# Reading a nanobody interface, substitution by substitution

The target is a DnaB-like helicase N-terminal domain-containing protein from Pseudomonas aeruginosa.

Target sequence: MSRELYSEEAEFGVLGAILQSALQQNQELVDEALSSVTAADFYFEDNAALFQAIKDCYEEGIPVDPVTVGVVRDLSLIHI

Starting nanobody, numbered sequentially along the chain: EVQLVESGGGLVQAGGSLRLSCVASGITLSDFLSAWYRQPPGNERDWVATIIGDFTIYADSVKGRFTVSRDNAKNTLYLQMNSLEPEDTATYYCWDYDNRIWGQGTLVTVSS

Folding the sequences together gives this model.
Amino acid sequence: MSRELYSEEAEFGVLGAILQSALQQNQELVDEALSSVTAADFYFEDNAALFQAIKDCYEEGIPVDPVTVGVVRDLSLIHI
Amino acid sequence: EVQLVESGGGLVQAGGSLRLSCVASGITLSDFLSAWYRQPPGNERDWVATIIGDFTIYADSVKGRFTVSRDNAKNTLYLQMNSLEPEDTATYYCWDYDNRIWGQGTLVTVSS
């Protein structure tokens, strides 16, 4: 098993693209991204947490934007 | 005390430019996720732009005219607004994801 090199910049780009697609209400692109990427694919913990919060909002029908995603992330951290 | 303070708003004619600043005090502005929102008079607060690390995304209505940037040395988030239109009239707010705080807002009025 080989280790892959990870790029924080690339992870930011993936998160930005998903968030952009959600804010543009392009459900097809969001569905495609969420089927192709998982939280475990992110090397950086903050990026994985942001991804999971985006996914949680999307699957629960909560509008996906920076503020609501932040609230969902914090509610998970506080209540766990 | 922890706060975000926006500045740089004012009255400007259509076609003009403004640069908004959002200075964080009592905290370090994150190098992760920050955003600009705006609230037009009598309307809901709308998303404008987001910066994640060094990656930027924009609402369709402002893409190509607005640029978000961050200067970590100055603990400041910026919004450069060019080719302003009357529809850009709003109170502009910054938001920091890690600290989950809003600024107080700065009013931008674009006259025709």

All structures and binding effects here are computer predictions, not measurements.

## 1. What do p.Thr50Leu and p.Ile52Val do together in CDR2?

Predicted affinity falls, so the starting nanobody remains the working design. The binder's new Leu50 rests against target Pro66, which threonine only grazed. But Val52 meets target Gly16 and gives up Phe12 and Leu15, both reached by isoleucine. The shorter side chain may leave this hydrophobic patch underfilled.

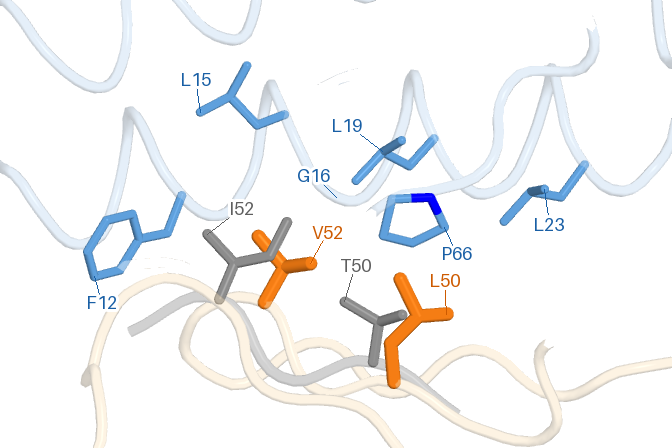
Substitutions p.Thr50Leu and p.Ile52Val near target Phe12, Leu15, Gly16 and Pro66, with old side chains gray, new ones orange and target residues blue. Only one of the repeated predictions is pictured each time, with dashes for its possible hydrogen bonds; the text goes by what most predictions agree on, which may be fewer bonds.

## 2. How does the binder fare with p.Leu33Val and p.Asp54Ile?

The pair is predicted to be harmful and is dropped. In CDR2, Ile54 lies against target Glu9, removing aspartate's like-charge repulsion but putting hydrocarbon beside a carboxylate. In CDR1, Val33 only brushes target Leu50, which leucine packed against. Lost packing may outweigh the electrostatic relief.

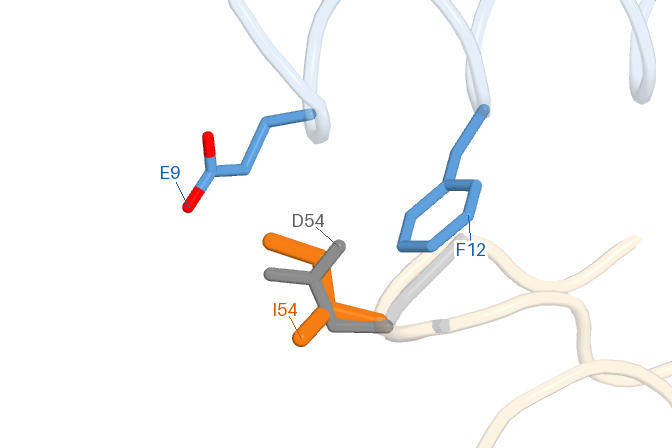
Substitution p.Asp54Ile beside target Glu9 and Phe12.

## 3. What follows from p.Ile52Leu with p.Asp98Asn?

This candidate is expected to reduce affinity, and the working design stands. Binder Leu52 keeps target Phe12 and Leu15 and adds Leu50, although the binder's Phe55 loses target Phe12. In CDR3, neutral Asn98 forfeits aspartate's salt bridge to target Arg73, a plausible cost.

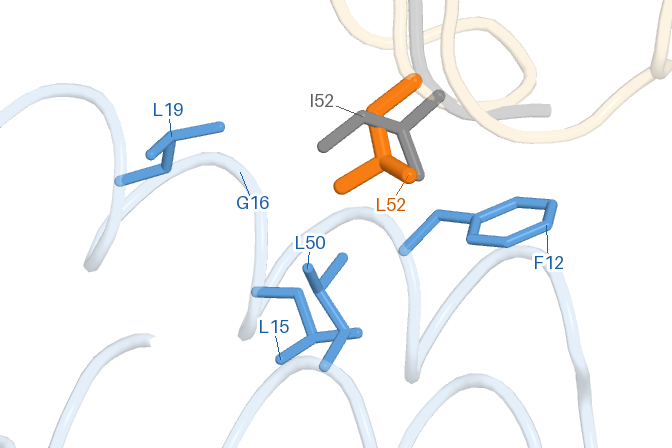
Substitution p.Ile52Leu among target Phe12, Leu15 and Leu50.

## 4. What happens with p.Ala35Arg and p.Gly53Tyr?

Predicted affinity falls sharply, and both are discarded. The binder's Ala35, in CDR1, sat against target Pro66, while its Gly53, in CDR2, skimmed target Phe12. The candidate has no reliable binding pose, so crowding by the much larger side chains is only a guess.

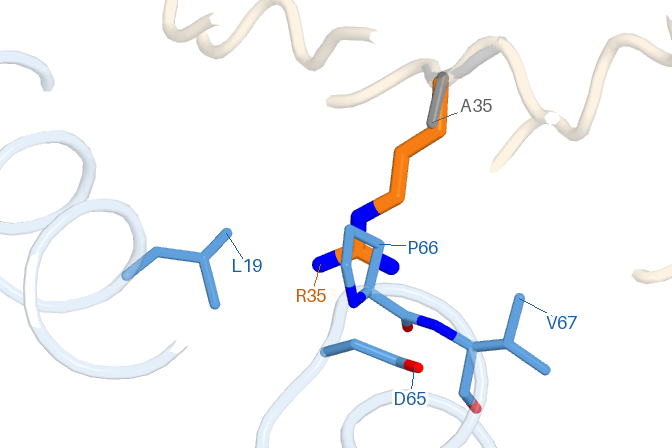
Substitution p.Ala35Arg, laid onto the earlier design's pose, near target Leu19, Asp65, Pro66 and Val67.

## 5. What comes of p.Asp31Arg and p.Ser34Asn in CDR1?

They are predicted to boost binding, and this candidate becomes the working design. Neither position touches the target steadily, before or after, so direct contacts do not explain the gain. Elsewhere, binder Tyr37 reaches target Asp65, binder Arg100 reaches target Val71, and binder Asp98 trades its salt bridge with target Arg73 for a backbone hydrogen bond. Added positive charge may suit this acidic target, or the loop may settle differently.

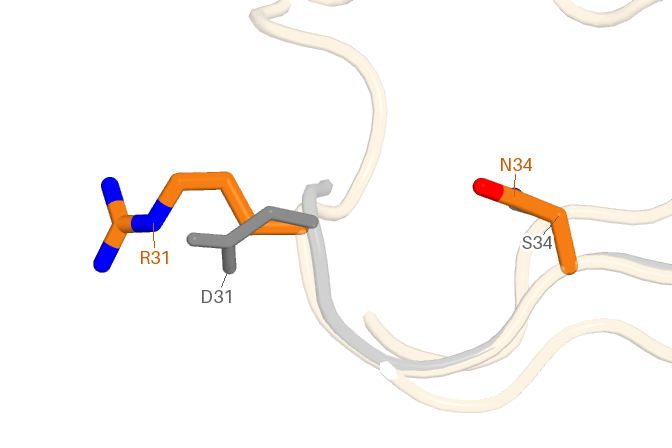
Substitutions p.Asp31Arg and p.Ser34Asn, with no target residue close enough to be drawn.

## 6. How does p.Ile52Leu play out alongside p.Ile57Phe?

The combination is predicted to be strongly deleterious and is set aside. Binder Leu52 again adds target Leu50. Further along CDR2, Ile57 lay against the target helix at Gly16, Leu19 and Gln20, and phenylalanine misses Leu19. Binder Tyr58 also loses its backbone hydrogen bond to target Gln20. A flat ring may fit this helix less well than a branched chain.

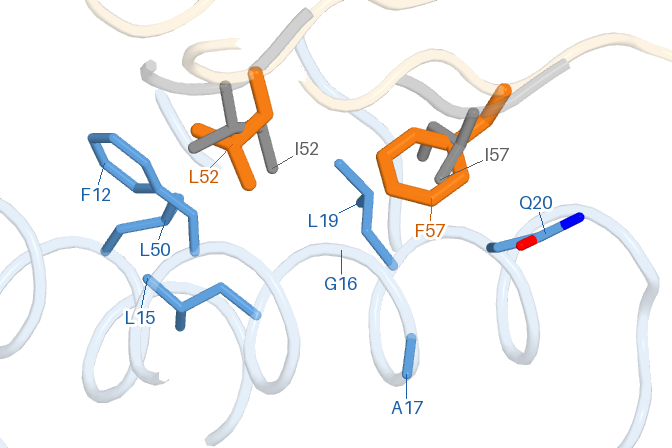
Substitutions p.Ile52Leu and p.Ile57Phe near target Phe12, Leu15, Gly16, Leu19, Gln20 and Leu50.

## 7. And if p.Ile57Phe is paired with p.Gly53Asn?

Predicted affinity again falls steeply, leaving the working design unchanged. Binder Asn53 leans on target Phe12, which glycine hardly reached, but Phe57 once more misses target Leu19. CDR1 also loses contacts with target Asp46 and Leu50. Suspicion falls on the shared phenylalanine, though it has not been tested alone.

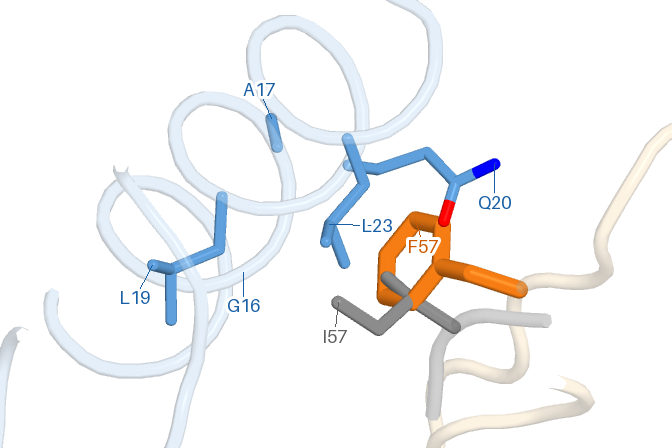
Substitution p.Ile57Phe facing target Gly16, Leu19 and Gln20.

## 8. Where do p.Phe32Val and p.Asp54Thr lead?

These substitutions are expected to enhance affinity, and both join the working design. In CDR1, Val32 keeps target Asp46 and Leu50 while releasing Phe12 and Asn47. Binder Thr54 only grazes target Glu9 and Phe12, and no longer sets acid against acid.

Binder Ile52 now reaches target Leu19, and binder Thr50 and Trp95 engage target Pro66, though hydrogen bonds to target Asp65 and Gln20 disappear. Less bulk and less repulsion may let the binder seat better, but the credit cannot be divided.

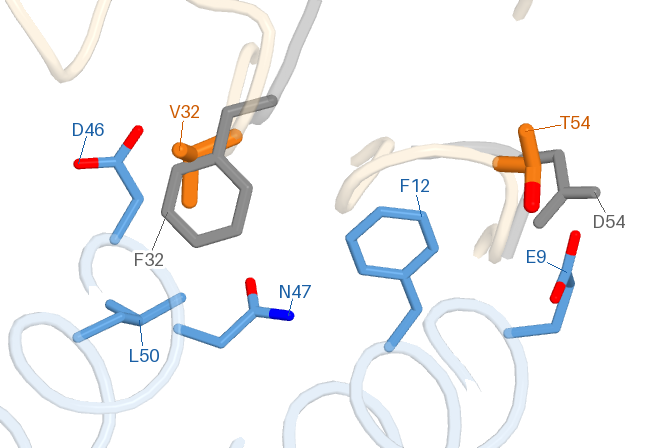
Substitutions p.Phe32Val and p.Asp54Thr near target Glu9, Phe12, Asp46, Asn47 and Leu50.

## 9. What is the effect of p.Val32Asn with p.Tyr97Phe?

They are predicted to diminish binding greatly, so neither is kept. Binder Asn32 touches target Phe12 and Leu50 and hydrogen-bonds to the backbone of Asp46. In CDR3, Phe97 retains tyrosine's packing on target Leu50, Val69, Gly70 and Arg73, but loses a backbone hydrogen bond with Arg73. That loss, or the cost of stripping water from an amide beside hydrophobic residues, could be responsible.

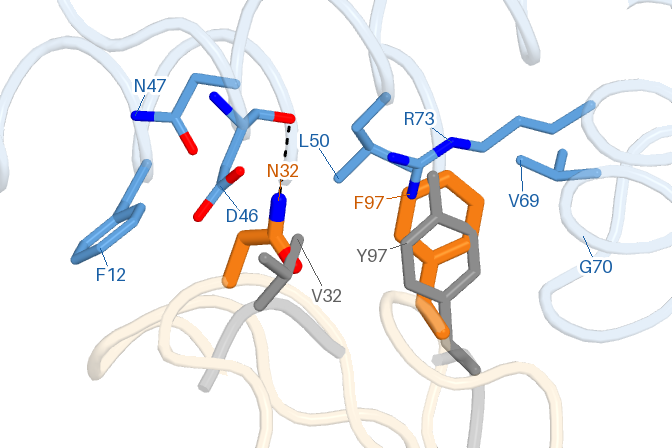
Substitutions p.Val32Asn and p.Tyr97Phe near target Phe12, Asp46, Leu50, Val69, Gly70 and Arg73.

## 10. What do p.Gly53Ser and p.Ile57His bring to CDR2?

They bring a large fall in predicted affinity and are dropped. Binder Ser53 gains a hydrogen bond to target Glu9 and contact with Phe12. His57 shifts along the target helix, leaving Gly16 and Leu19 for Leu23 and Gln24, while binder Val32 and Leu33 both lose target Leu50. The new hydrogen bond apparently cannot pay for the displaced packing.

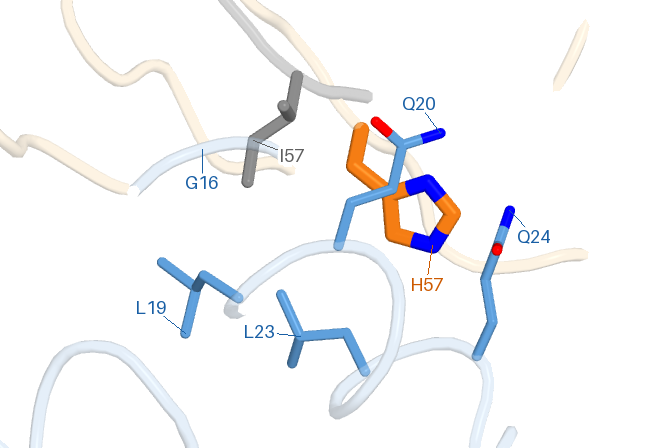
Substitution p.Ile57His along target Gly16, Leu19, Gln20, Leu23 and Gln24.

## 11. How do p.Ile57Tyr and p.Asp98Asn compare with the working design?

This candidate is predicted to be deleterious and goes no further. Binder Tyr57 keeps target Gly16 and Gln20 but misses Leu19. The working design has regained the salt bridge from its Asp98 to target Arg73, and asparagine preserves only the backbone hydrogen bond. Either loss could matter.

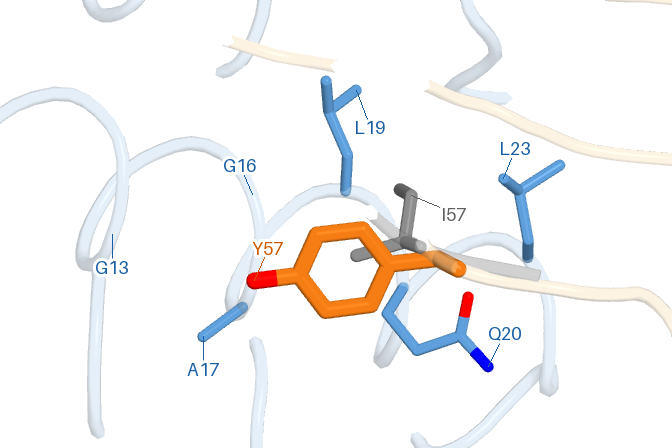
Substitution p.Ile57Tyr beside target Gly16, Leu19 and Gln20.

## 12. What results from p.Leu33Tyr and p.Ile57Gln?

The pair is predicted to be very harmful and is discarded. Binder Leu33 spanned target Leu50 and Pro66, and binder Ile57 covered target Gly16, Leu19 and Gln20. Both hydrophobic sites receive more polar side chains, which may suit them poorly, but no dependable pose emerges to show it.

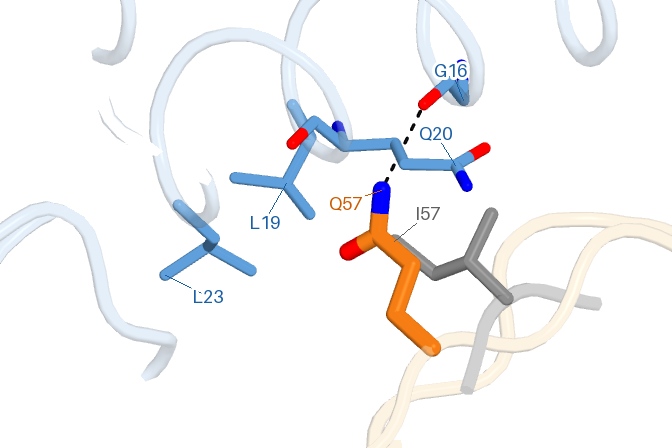
Substitution p.Ile57Gln with target Gly16, Leu19, Gln20 and Leu23.

## 13. What about p.Leu33Met with p.Phe55Val?

Together they are predicted to be neutral, and the working design stays. Binder Met33 holds target Pro66 but releases Leu50. In CDR2, Val55 keeps target Phe12 but loses the ring's contacts with Gly13 and Gly16. Binder Tyr58 recovers its backbone hydrogen bond to target Gln20, which may compensate, or the lost contacts may matter little.

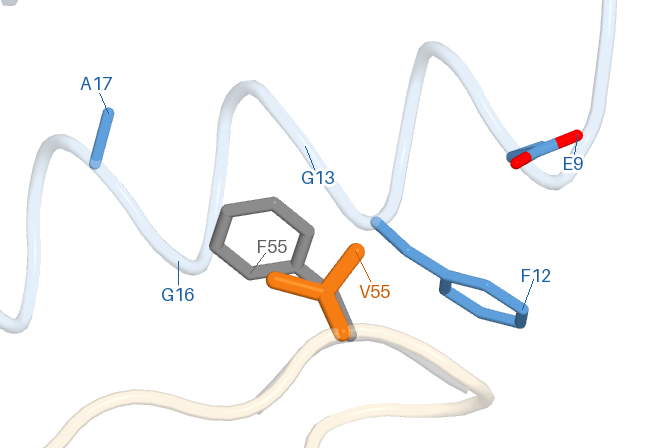
Substitution p.Phe55Val near target Phe12, Gly13 and Gly16.

## 14. And p.Leu33Met with p.Ile57Val?

Here predicted affinity falls, so neither is carried forward. Binder Met33 behaves as before, while Val57, one carbon shorter than isoleucine, no longer reaches target Leu19. The salt bridge to target Arg73 also goes. Since methionine was tolerated in the previous pairing, valine is the likelier cause, suggesting that position 57 needs reach as well as hydrophobicity.

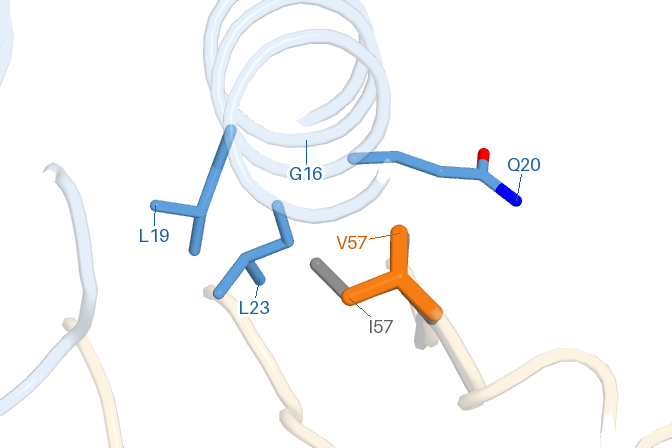
Substitution p.Ile57Val opposite target Gly16, Leu19 and Gln20.

## 15. How does the interface respond to p.Val32His and p.Tyr97Trp?

Affinity is expected to be greatly reduced, and the working design holds. The local contacts do not explain why: binder Trp97 keeps all of tyrosine's partners, and His32 adds target Phe12 and a hydrogen bond to Asn47. Further away, binder Ile52 loses target Leu19, and binder Tyr37 and Trp95 loosen their hold on target Pro66. The larger side chains may unseat the rest of the interface.

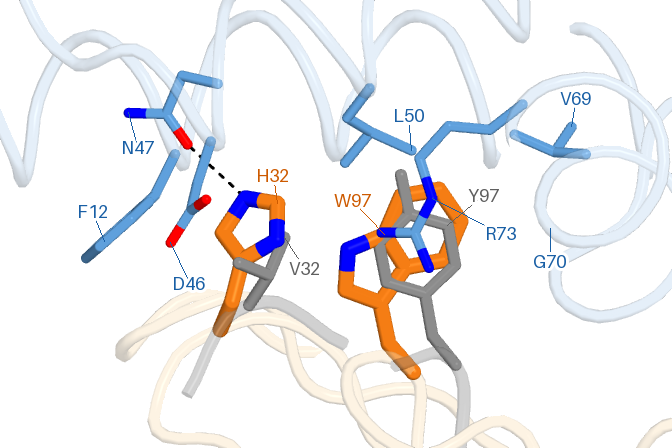
Substitutions p.Val32His and p.Tyr97Trp near target Phe12, Asp46, Asn47, Leu50, Val69, Gly70 and Arg73.

## 16. What changes with p.Ala35Trp and p.Arg100His?

The candidate is predicted to diminish binding and is set aside. Binder Trp35 extends beyond target Pro66 to Leu19, Leu23 and Asp65, but binder Val32, Leu33 and Tyr37 each lose packing, perhaps pushed aside. In CDR3, His100 avoids arginine's like-charge approach to target Arg73, yet releases Val71 and replaces the salt bridge to Asp74 with a probably weaker hydrogen bond.

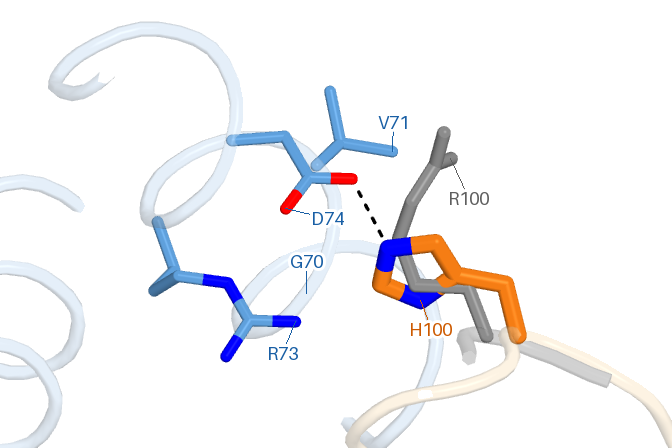
Substitution p.Arg100His near target Gly70, Val71, Arg73 and Asp74.

## 17. What do p.Ala35Val and p.Ile57Phe do together?

They are predicted to be strongly deleterious, and neither is kept. Binder Val35 touches target Pro66, as alanine did. Phe57 exchanges target Leu19 for Ala17, and binder Val32 and Leu33 lose target Leu50. A similar result with each different partner suggests that phenylalanine fits position 57 poorly.

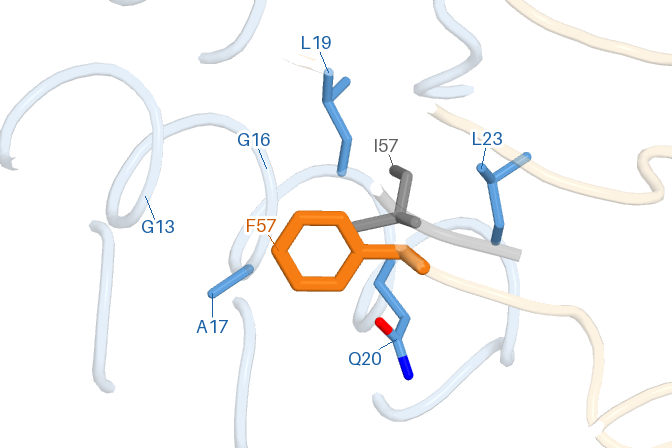
Substitution p.Ile57Phe near target Gly16, Ala17, Leu19 and Gln20.

## What does this target want from a binder?

The best design is candidate 8, carrying p.Asp31Arg, p.Phe32Val, p.Ser34Asn and p.Asp54Thr. Its predicted affinity is far above that of the starting nanobody, and its interface is modelled with confidence.

Final sequence: EVQLVESGGGLVQAGGSLRLSCVASGITLSRVLNAWYRQPPGNERDWVATIIGTFTIYADSVKGRFTVSRDNAKNTLYLQMNSLEPEDTATYYCWDYDNRIWGQGTLVTVSS

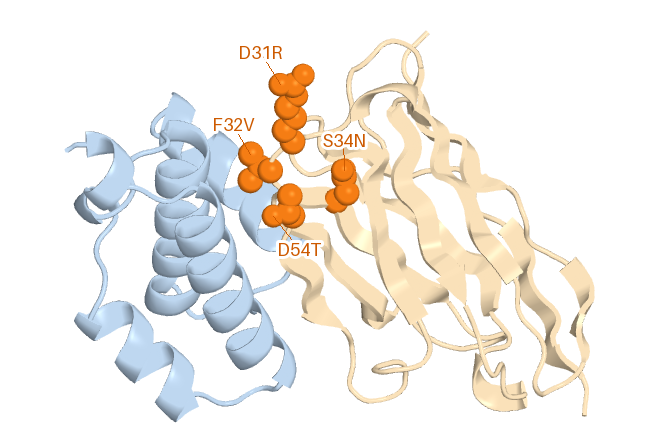
The whole final complex, with the target pale blue, the binder pale orange and side chains that differ from the start as orange spheres.

Because substitutions came in pairs, preferences at single positions are inferences. The predictions favor branched hydrophobic side chains against the target helix running from Phe12 to Gln20, with isoleucine at binder positions 52 and 57. Every candidate that replaced either fared worse, and every replacement at 57 with a reliable pose lost target Leu19. Binder Phe55 covers the same helix but seems more forgiving.

Around target Leu50, Pro66 and Val67, they favor compact Val32, Leu33 and Ala35 on the binder, supported by Thr50 and the aromatic Tyr37, Trp47, Trp95 and Trp102. In CDR3, they favor Tyr97 lying across target Val69 and Gly70, with Asp98 and Arg100 matching the opposite charges of target Arg73 and Asp74. At the edges, they favor uncharged Thr54 near target Glu9, and Arg31 with Asn34 in CDR1.

The predictions argue against rings, polar groups or a shorter chain at binder position 57, enlarging Ala35 or Gly53, polar replacements for Val32, and neutralizing the CDR3 charges. Extra contacts at one position often came with lost packing elsewhere, so the favored side chain is one that fits while leaving its neighbors in place.